# Designing a minibinder against a Eubacteriales carrier domain

The target is a carrier domain-containing protein from Eubacteriales, possibly just one domain of it.

Target sequence: MEEKIKKIVQMALEEVNEDADEVIEYGENTALFGKGEGMDSFSFVTLISNIEEQIQEQFGKEVYLVSDQVYEKKYNPFATIGSLEKYIAEQVQEEA

Starting binder: MTLEELKAEMAKIDEKRMVEIDAILAENPEIKSQKDYIDATLNLDNPAGRAMSEVDIKYAIEAMKYKPLVKKLLKEDRAAR

Co-folded model of the target and the binder:
């Protein structure tokens, strides 16, 4: 499960980098939103969209990673790639 | 609308987010580094971390409204290559 999610995020980020002016390096502590070090909103939307497509293809599940449900989390899922991967794992496993 | 015009429109979301984040940071000077920011938002017992996380979530939701247009213009841009 965790290895599949990490690969999905890596692939989604690679697609973002193909169209990005600045290459975003994959890493658990890579910032998504931050104090001016995060990715821009265009890249963020592209990343999320690519991940949602991969989840549907690989798990057969339709997920909406950015919704009002996110306010209920005890952490910011959009702080780093690592927190996003944790959030994805929770969303995919919730229906199991 | 062109891909570059879309990126410029979405940059307005980023500007609004940073205004709200900077206001919170001004009230919480102990949060100085990216590590301080991440630590505060990964455990929402910290009121400043909670406030900043809520700002981030709000603007993430706003940005996702552009998802269909982002997908459309990226497909058109790649097809034009």
């Amino acid at each position: 499960m965790e290895e599949k999610i990490k690969k999905i995020v890596q692939m989604a980020l690679e697609e973002v980098n193909e169209d990005a002016d600045e290459v975003i390096e994959y890493g658990e502590n890579t910032a998504l939103f931050g104090k001016g070090e995060g990715m821009d909103s265009f890249s963020f939307v592209t990343l999320i969209s690519n991940i949602e497509e991969q989840i549907q293809e690989q798990f057969g599940k339709e997920v909406y990673l950015v919704s009002d449900q996110v306010y209920e989390k005890k952490y910011n899922p959009f702080a780093t790639i690592g927190s996003l991967e944790k959030y994805i794992a929770e969303q995919v496993q919730e229906e199991a | 609308m062109t891909l570059e015009e879309l990126k410029a429109e979405m940059a307005k979301i980023d500007e609004k987010r940073m205004v709200e984040i900077d206001a919170i940071l001004a009230e919480n000077p102990e949060i100085k580094s990216q590590k301080d920011y991440i630590d505060a938002t990964l455990n929402l017992d910290n009121p400043a971390g909670r406030a900043m996380s809520e700002v981030d979530i709000k603007y993430a939701i706003e940005a996702m409204k552009y998802k269909p247009l982002v997908k459309k213009l990226l497909k058109e841009d790649r097809a034009a290559r």

All structures here are computer models, and the effects on binding are predicted from them, not measured.

## Step 1: N43D and K71L

In the starting binder, our first parent, loop residue N43 grazes target K74, while K71 in helix 3 forms a salt bridge with target E53. Per the model, binding after N43D and K71L moves neither up nor down appreciably, so the parent stays.

D43 has no stable partner, and L71 rests against target S49. The salt bridge may be worth little, or the other changes may offset its loss.

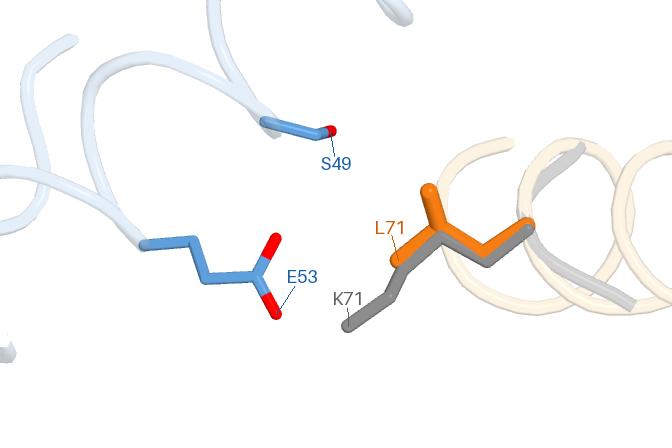
K71L near target S49 and E53, with the old side chain in gray, the new one in orange and target residues in blue. Here and below, any dashes link polar atoms that lie close in one sampled model; a bond that most other predictions lack is treated as absent in the text.

## Step 2: A11K and A48V

Neither A11 in the binder's helix 1 nor A48 in helix 3 makes lasting contact with the target. The predicted interaction is essentially undisturbed by A11K and A48V, and the pair is not kept.

The new side chains do not engage the target either, which probably explains the indifference, although binder T41 stops packing against target N76.

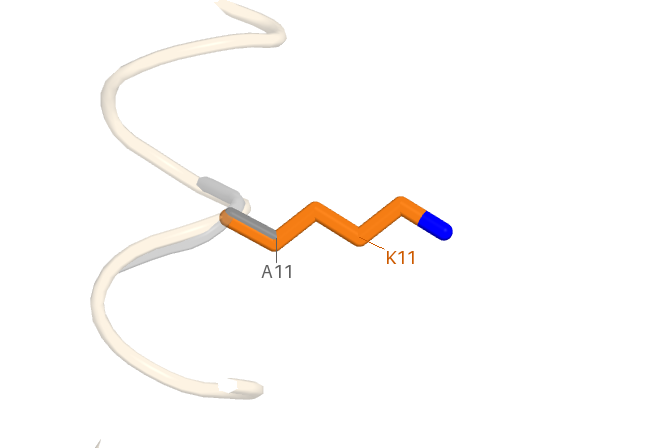
A11K, with no target residue near enough to draw.

## Step 3: E54W and D56F

In helix 3, binder E54 lies against target Y71, while D56 touches target F33 and hydrogen-bonds to N76. With E54W and D56F in place, predicted binding stays about level, and the parent is unchanged.

W54 still meets target Y71 and F56 meets F33, but the bond to N76 is gone. The larger rings find no additional partners and seem to offer no net benefit.

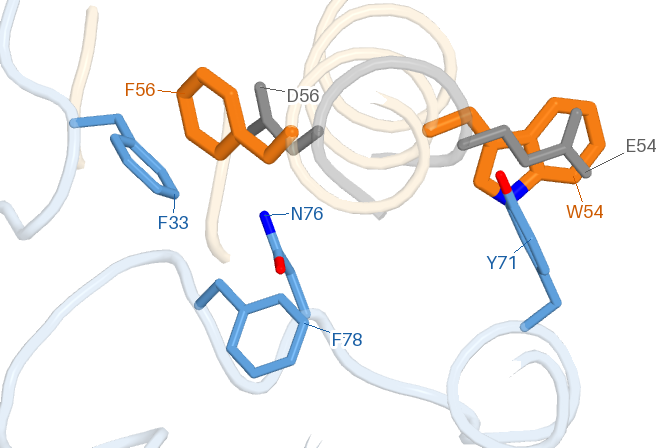
E54W and D56F among target F33, Y71, N76 and F78.

## Step 4: Q34E and L44A

Binder Q34, in helix 2, touches target G34 and E37 and hydrogen-bonds to the K35 backbone. Binder loop residue L44 contacts target K74 and Y75 and shares a backbone hydrogen bond with K74. The variant carrying Q34E and L44A gains predicted affinity and becomes the parent.

E34 now bonds to the backbone of target K35, G36 and E37, whereas A44 only touches K74. A carboxylate can accept hydrogen bonds from several backbone NH groups in a loop, which plausibly outweighs repulsion from target E37. The contribution of L44A cannot be separated out.

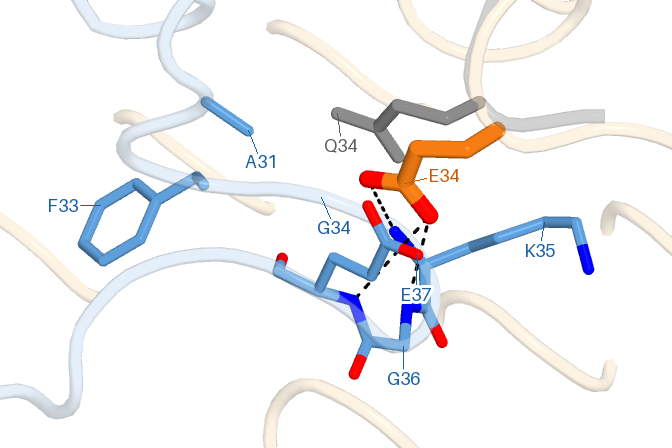
Q34E beside target G34, K35, G36 and E37.

## Step 5: A48V and A63G

Both binder alanines lie in helix 3: A48 has no regular partner, and A63 brushes target S41 and V45. The prediction marks A48V with A63G as probably a better binder, and both are carried forward.

Direct contacts at these positions are unchanged. Elsewhere, binder I38 reaches target A79 and A44 gains a backbone bond to target K74, while some bonding to target S41 and M18's packing against target K35 disappear. Since A48V was part of a neutral pair in step 2, the glycine may be letting the helices settle differently, but the contacts give no clear explanation.

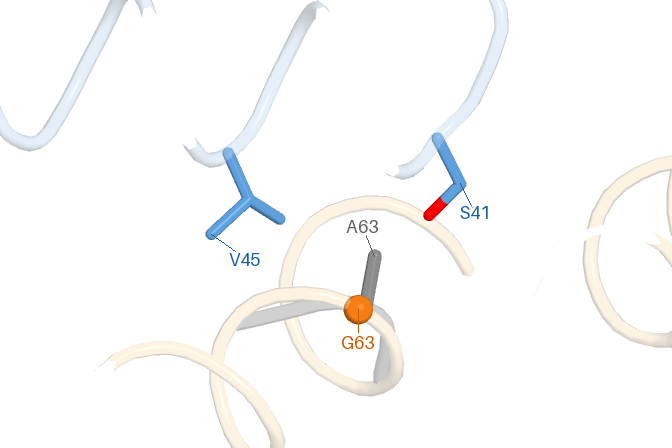
A63G opposite target S41 and V45.

## Step 6: E34D and L74A

Binder E34 holds the target loop around K35 and G36, and L74 in helix 3 lies against target D19, F42 and T46. Per the model, binding after E34D and L74A moves downward from the parent, so neither is kept.

D34 still bonds to the loop backbone, but A74 scarcely reaches F42. Lost hydrophobic packing is the likelier cause, though the shorter acid may also cost something.

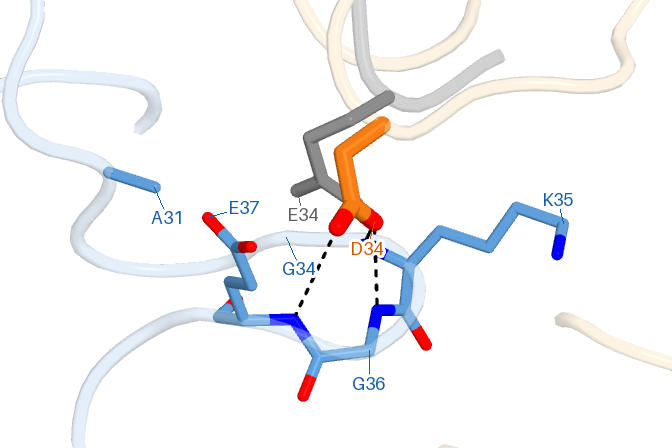
E34D alongside target G34, K35, G36 and E37.

## Step 7: M18R and E30Q

Binder M18, in helix 1, only skims target K35, and loop residue E30 has no consistent target contact. With M18R and E30Q, the predicted interaction is reinforced, giving a new parent.

R18 hydrogen-bonds to the backbone of target K35, Q30 remains unengaged, and binder D56 loses its bond to target N76. Arginine can donate to a backbone carbonyl, so it probably complements the acceptor E34 on the same loop. An indirect contribution from E30Q remains possible.

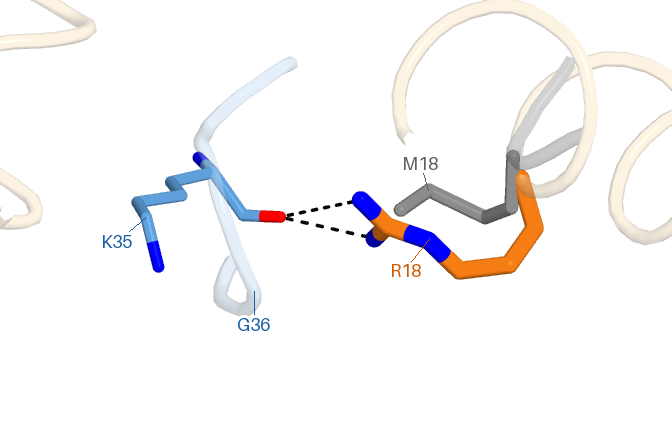
M18R next to target K35 and G36.

## Step 8: E34S and I57V

Binder E34 bonds to the backbone of target K35, G36 and E37, while I57 in helix 3 nestles against target V70, Y71 and F78. With E34S and I57V in place, predicted binding falls sharply, and the parent stands.

V57 keeps the same partners, but S34 hardly reaches the loop, and binder R18 also loses its bond there. Serine is probably too short to replace the carboxylate, although looser packing by valine could add to the loss.

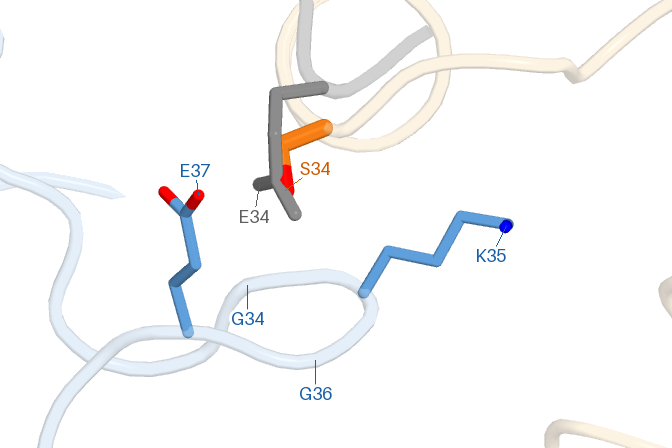
E34S facing target G34, K35, G36 and E37.

## Step 9: I31N and I61Y

Binder loop residue I31 lightly touches target K35, and I61 in helix 3 sits against target V66, S67 and Y71. The variant with I31N and I61Y loses a great deal of predicted affinity and is dropped.

N31 makes no steady contact. Y61 keeps its neighbors and adds hydrogen bonds to target S67 and D68, but binder R50 loses its bond to target Y71, and binder E34 and I38 lose some packing. Tyrosine's bulk may shift the binder, or I31 may be needed to support its own loop.

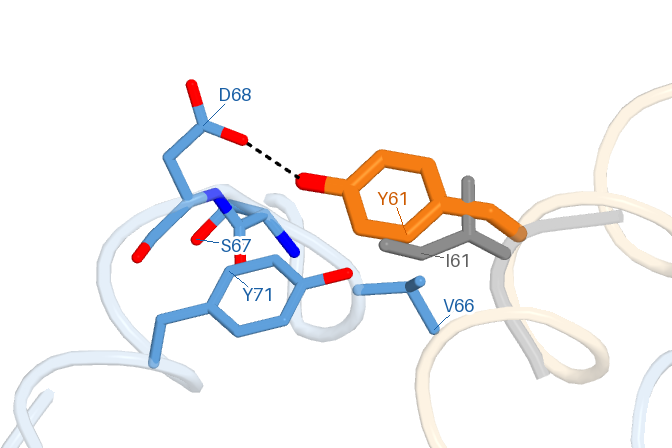
I61Y among target V66, S67, D68 and Y71.

## Step 10: V70A and R78H

In helix 3, binder V70 contacts target F42 and V45, while R78 forms salt bridges with target E18 and D19 and bonds to the E15 backbone. The prediction marks V70A with R78H as probably a neutral change, so the parent is retained.

A70 still touches F42, and H78 packs against and hydrogen-bonds to D19. These salt bridges appear dispensable, perhaps because water competes for charges near the end of the helix.

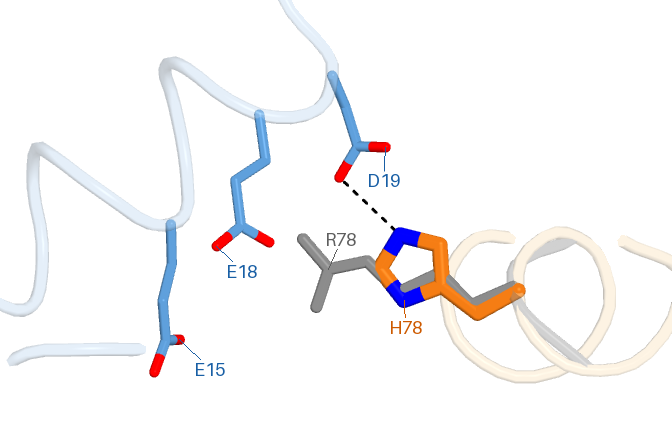
R78H near target E15, E18 and D19.

## Step 11: K58R and A60F

In helix 3, the backbone of binder K58 hydrogen-bonds to target Y71, and A60 fits against target F33, F44 and F78. Per the model, binding after K58R and A60F moves steeply downward, and both are discarded.

R58 adds packing against Y71 and F60 additionally reaches target N76, yet binder R17 loses its hold on target F33 and G34. A ring probably crowds an aromatic cluster that alanine already fits, though K58R may share responsibility.

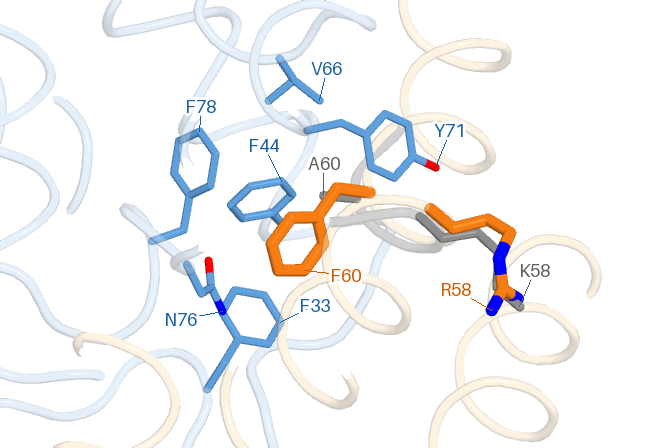
A60F and K58R with target F33, F44, Y71, N76 and F78.

## Step 12: E34Q and T41V

In helix 2, binder E34 grips the target's K35 to E37 backbone, and T41 shares a backbone hydrogen bond with target N76. Due to E34Q and T41V, the predicted interaction is severely undermined, so the parent stays.

V41 preserves the backbone bond and adds packing against N76, while Q34 bonds only to K35. Glutamine has glutamate's length without its charge, so this result and step 4 both point to the carboxylate, though neither isolates it.

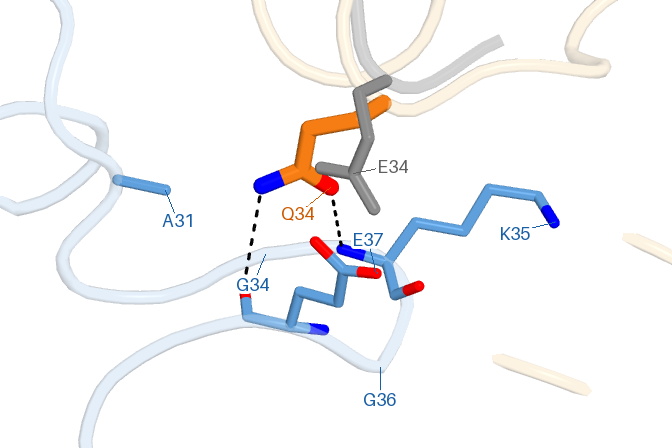
E34Q by target G34, K35, G36 and E37.

## Step 13: I31Q and S33D

Binder I31 and S33, in the loop before helix 2, each make only glancing contact with target K35. With I31Q and S33D in place, predicted binding falls a long way, and the pair is set aside.

Neither new residue holds on to the target. Binder R18 loses its bond to target K35, and E34 loses its bond to target E37 and its packing against G36. The binder loop may position these side chains, and either losing isoleucine or adding an acid beside E34 could disturb it.

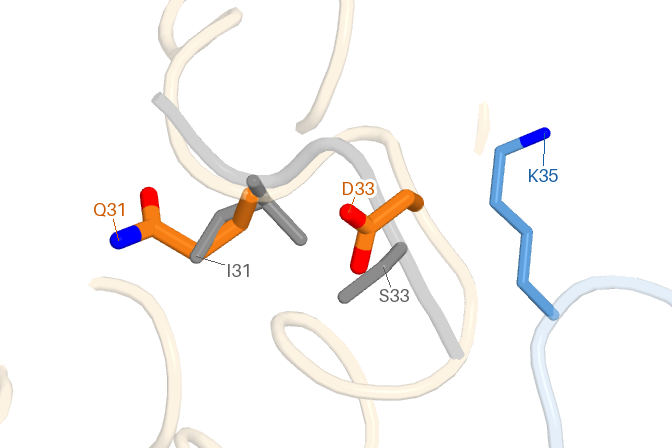
I31Q and S33D near target K35.

## Step 14: L3W and N43F

Binder L3, in helix 1, leans on target F42, and loop residue N43 just reaches target K74. The variant with L3W and N43F loses much of its predicted affinity and is not adopted.

W3 still contacts F42, and F43 merely brushes K74 and Y75. Binder T41 and A44 lose their backbone bonds to target N76 and K74, while L42 gains one to N76. Since N43D was tolerated in step 1, the bulky ring may be distorting this backbone pairing, but W3 cannot be excluded.

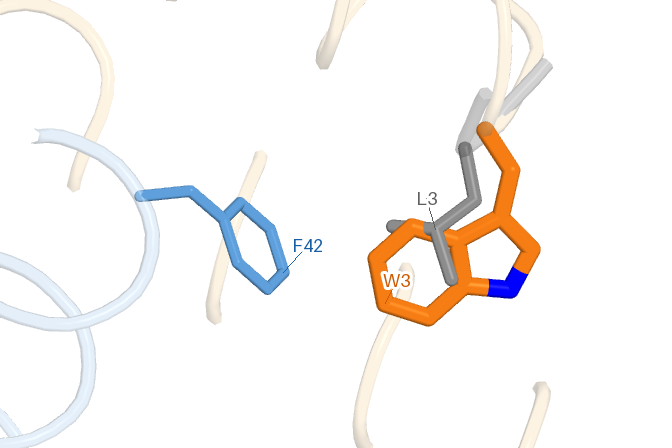
L3W beside target F42.

## Step 15: E34S and A44L

Binder E34 bonds along the target's K35 to E37 loop, and loop residue A44 touches target K74 and pairs with its backbone. The prediction marks E34S with A44L as probably a far worse binder, leaving the parent in place.

L44 regains contact with target Y75, but S34 engages only E37, and binder R18 again releases target K35. As in step 8, a weakened hold on the loop is the likely cause, although restoring leucine may also hurt.

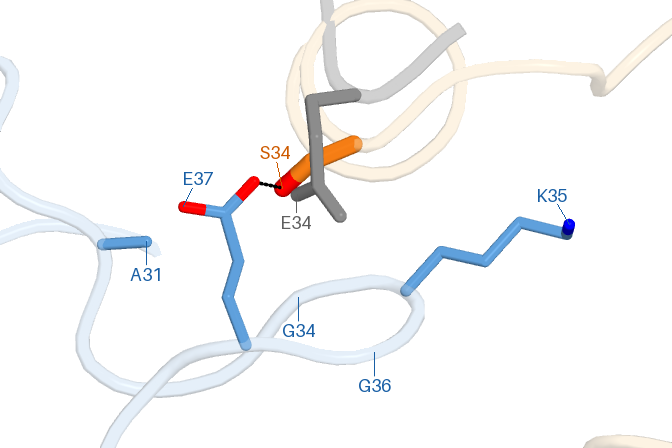
E34S with target A31, G34, K35, G36 and E37.

## Step 16: D56A and V70R

In helix 3, binder D56 touches target F33, and binder V70 covers target F42 and V45. Per the model, binding after D56A and V70R moves far below the parent's, so neither is kept.

A56 still touches F33. R70 keeps F42 but exchanges V45 for packing and a hydrogen bond with target T46, and binder R17 loses its bond to target G34. Alanine was tolerated at binder position 70, so a long, charged side chain on this hydrophobic patch is a plausible culprit. Shrinking D56 may matter too.

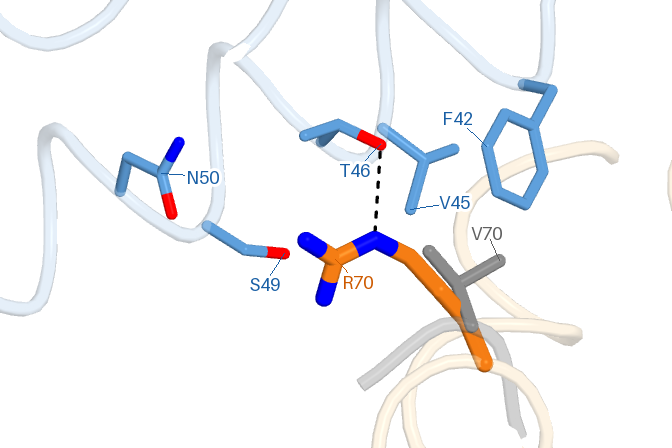
V70R among target F42, V45, T46, S49 and N50.

## The final design

The best design is the parent from step 7. It carries M18R, E30Q, Q34E, L44A, A48V and A63G, has a confidently modelled interface, and is predicted to bind far better than the starting binder.

Final binder: MTLEELKAEMAKIDEKRRVEIDAILAENPQIKSEKDYIDATLNADNPVGRAMSEVDIKYAIEGMKYKPLVKKLLKEDRAAR

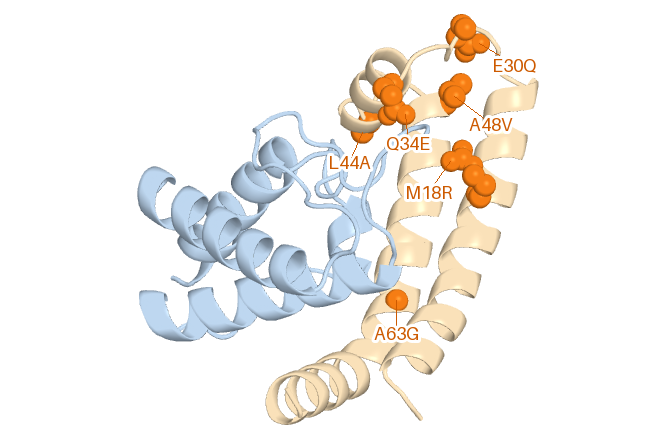
The final complex, with the target in pale blue, the binder in pale orange and side chains that differ from the start as orange spheres.

## What this target wants from a binder

Because replacements came in pairs, preferences at single positions are inferences. The predictions most consistently favor hydrogen bonds to the backbone of the target's K35 to E37 loop, made by glutamate at binder position 34 and supported by arginine at 18. They also favor preserving the backbone pairing of binder residues 41 and 44 with target N76 and K74.

Much of the remaining modelled interface is hydrophobic. Binder L3, L6, M10, V70 and L74 surround target F42, while binder I57, I61 and M64 cover the patch that includes target V66 and Y71. Small side chains are favored at binder positions 60 and 63, and the salt bridges from 71 and 78 appear optional.

The predictions argue against serine or glutamine at binder position 34, polar replacements for I31, an acid at 33, aromatic rings at 43, 60 or 61, arginine at 70 and alanine at 74. New local contacts often fail to improve predicted binding when the hold on the target's loops loosens elsewhere.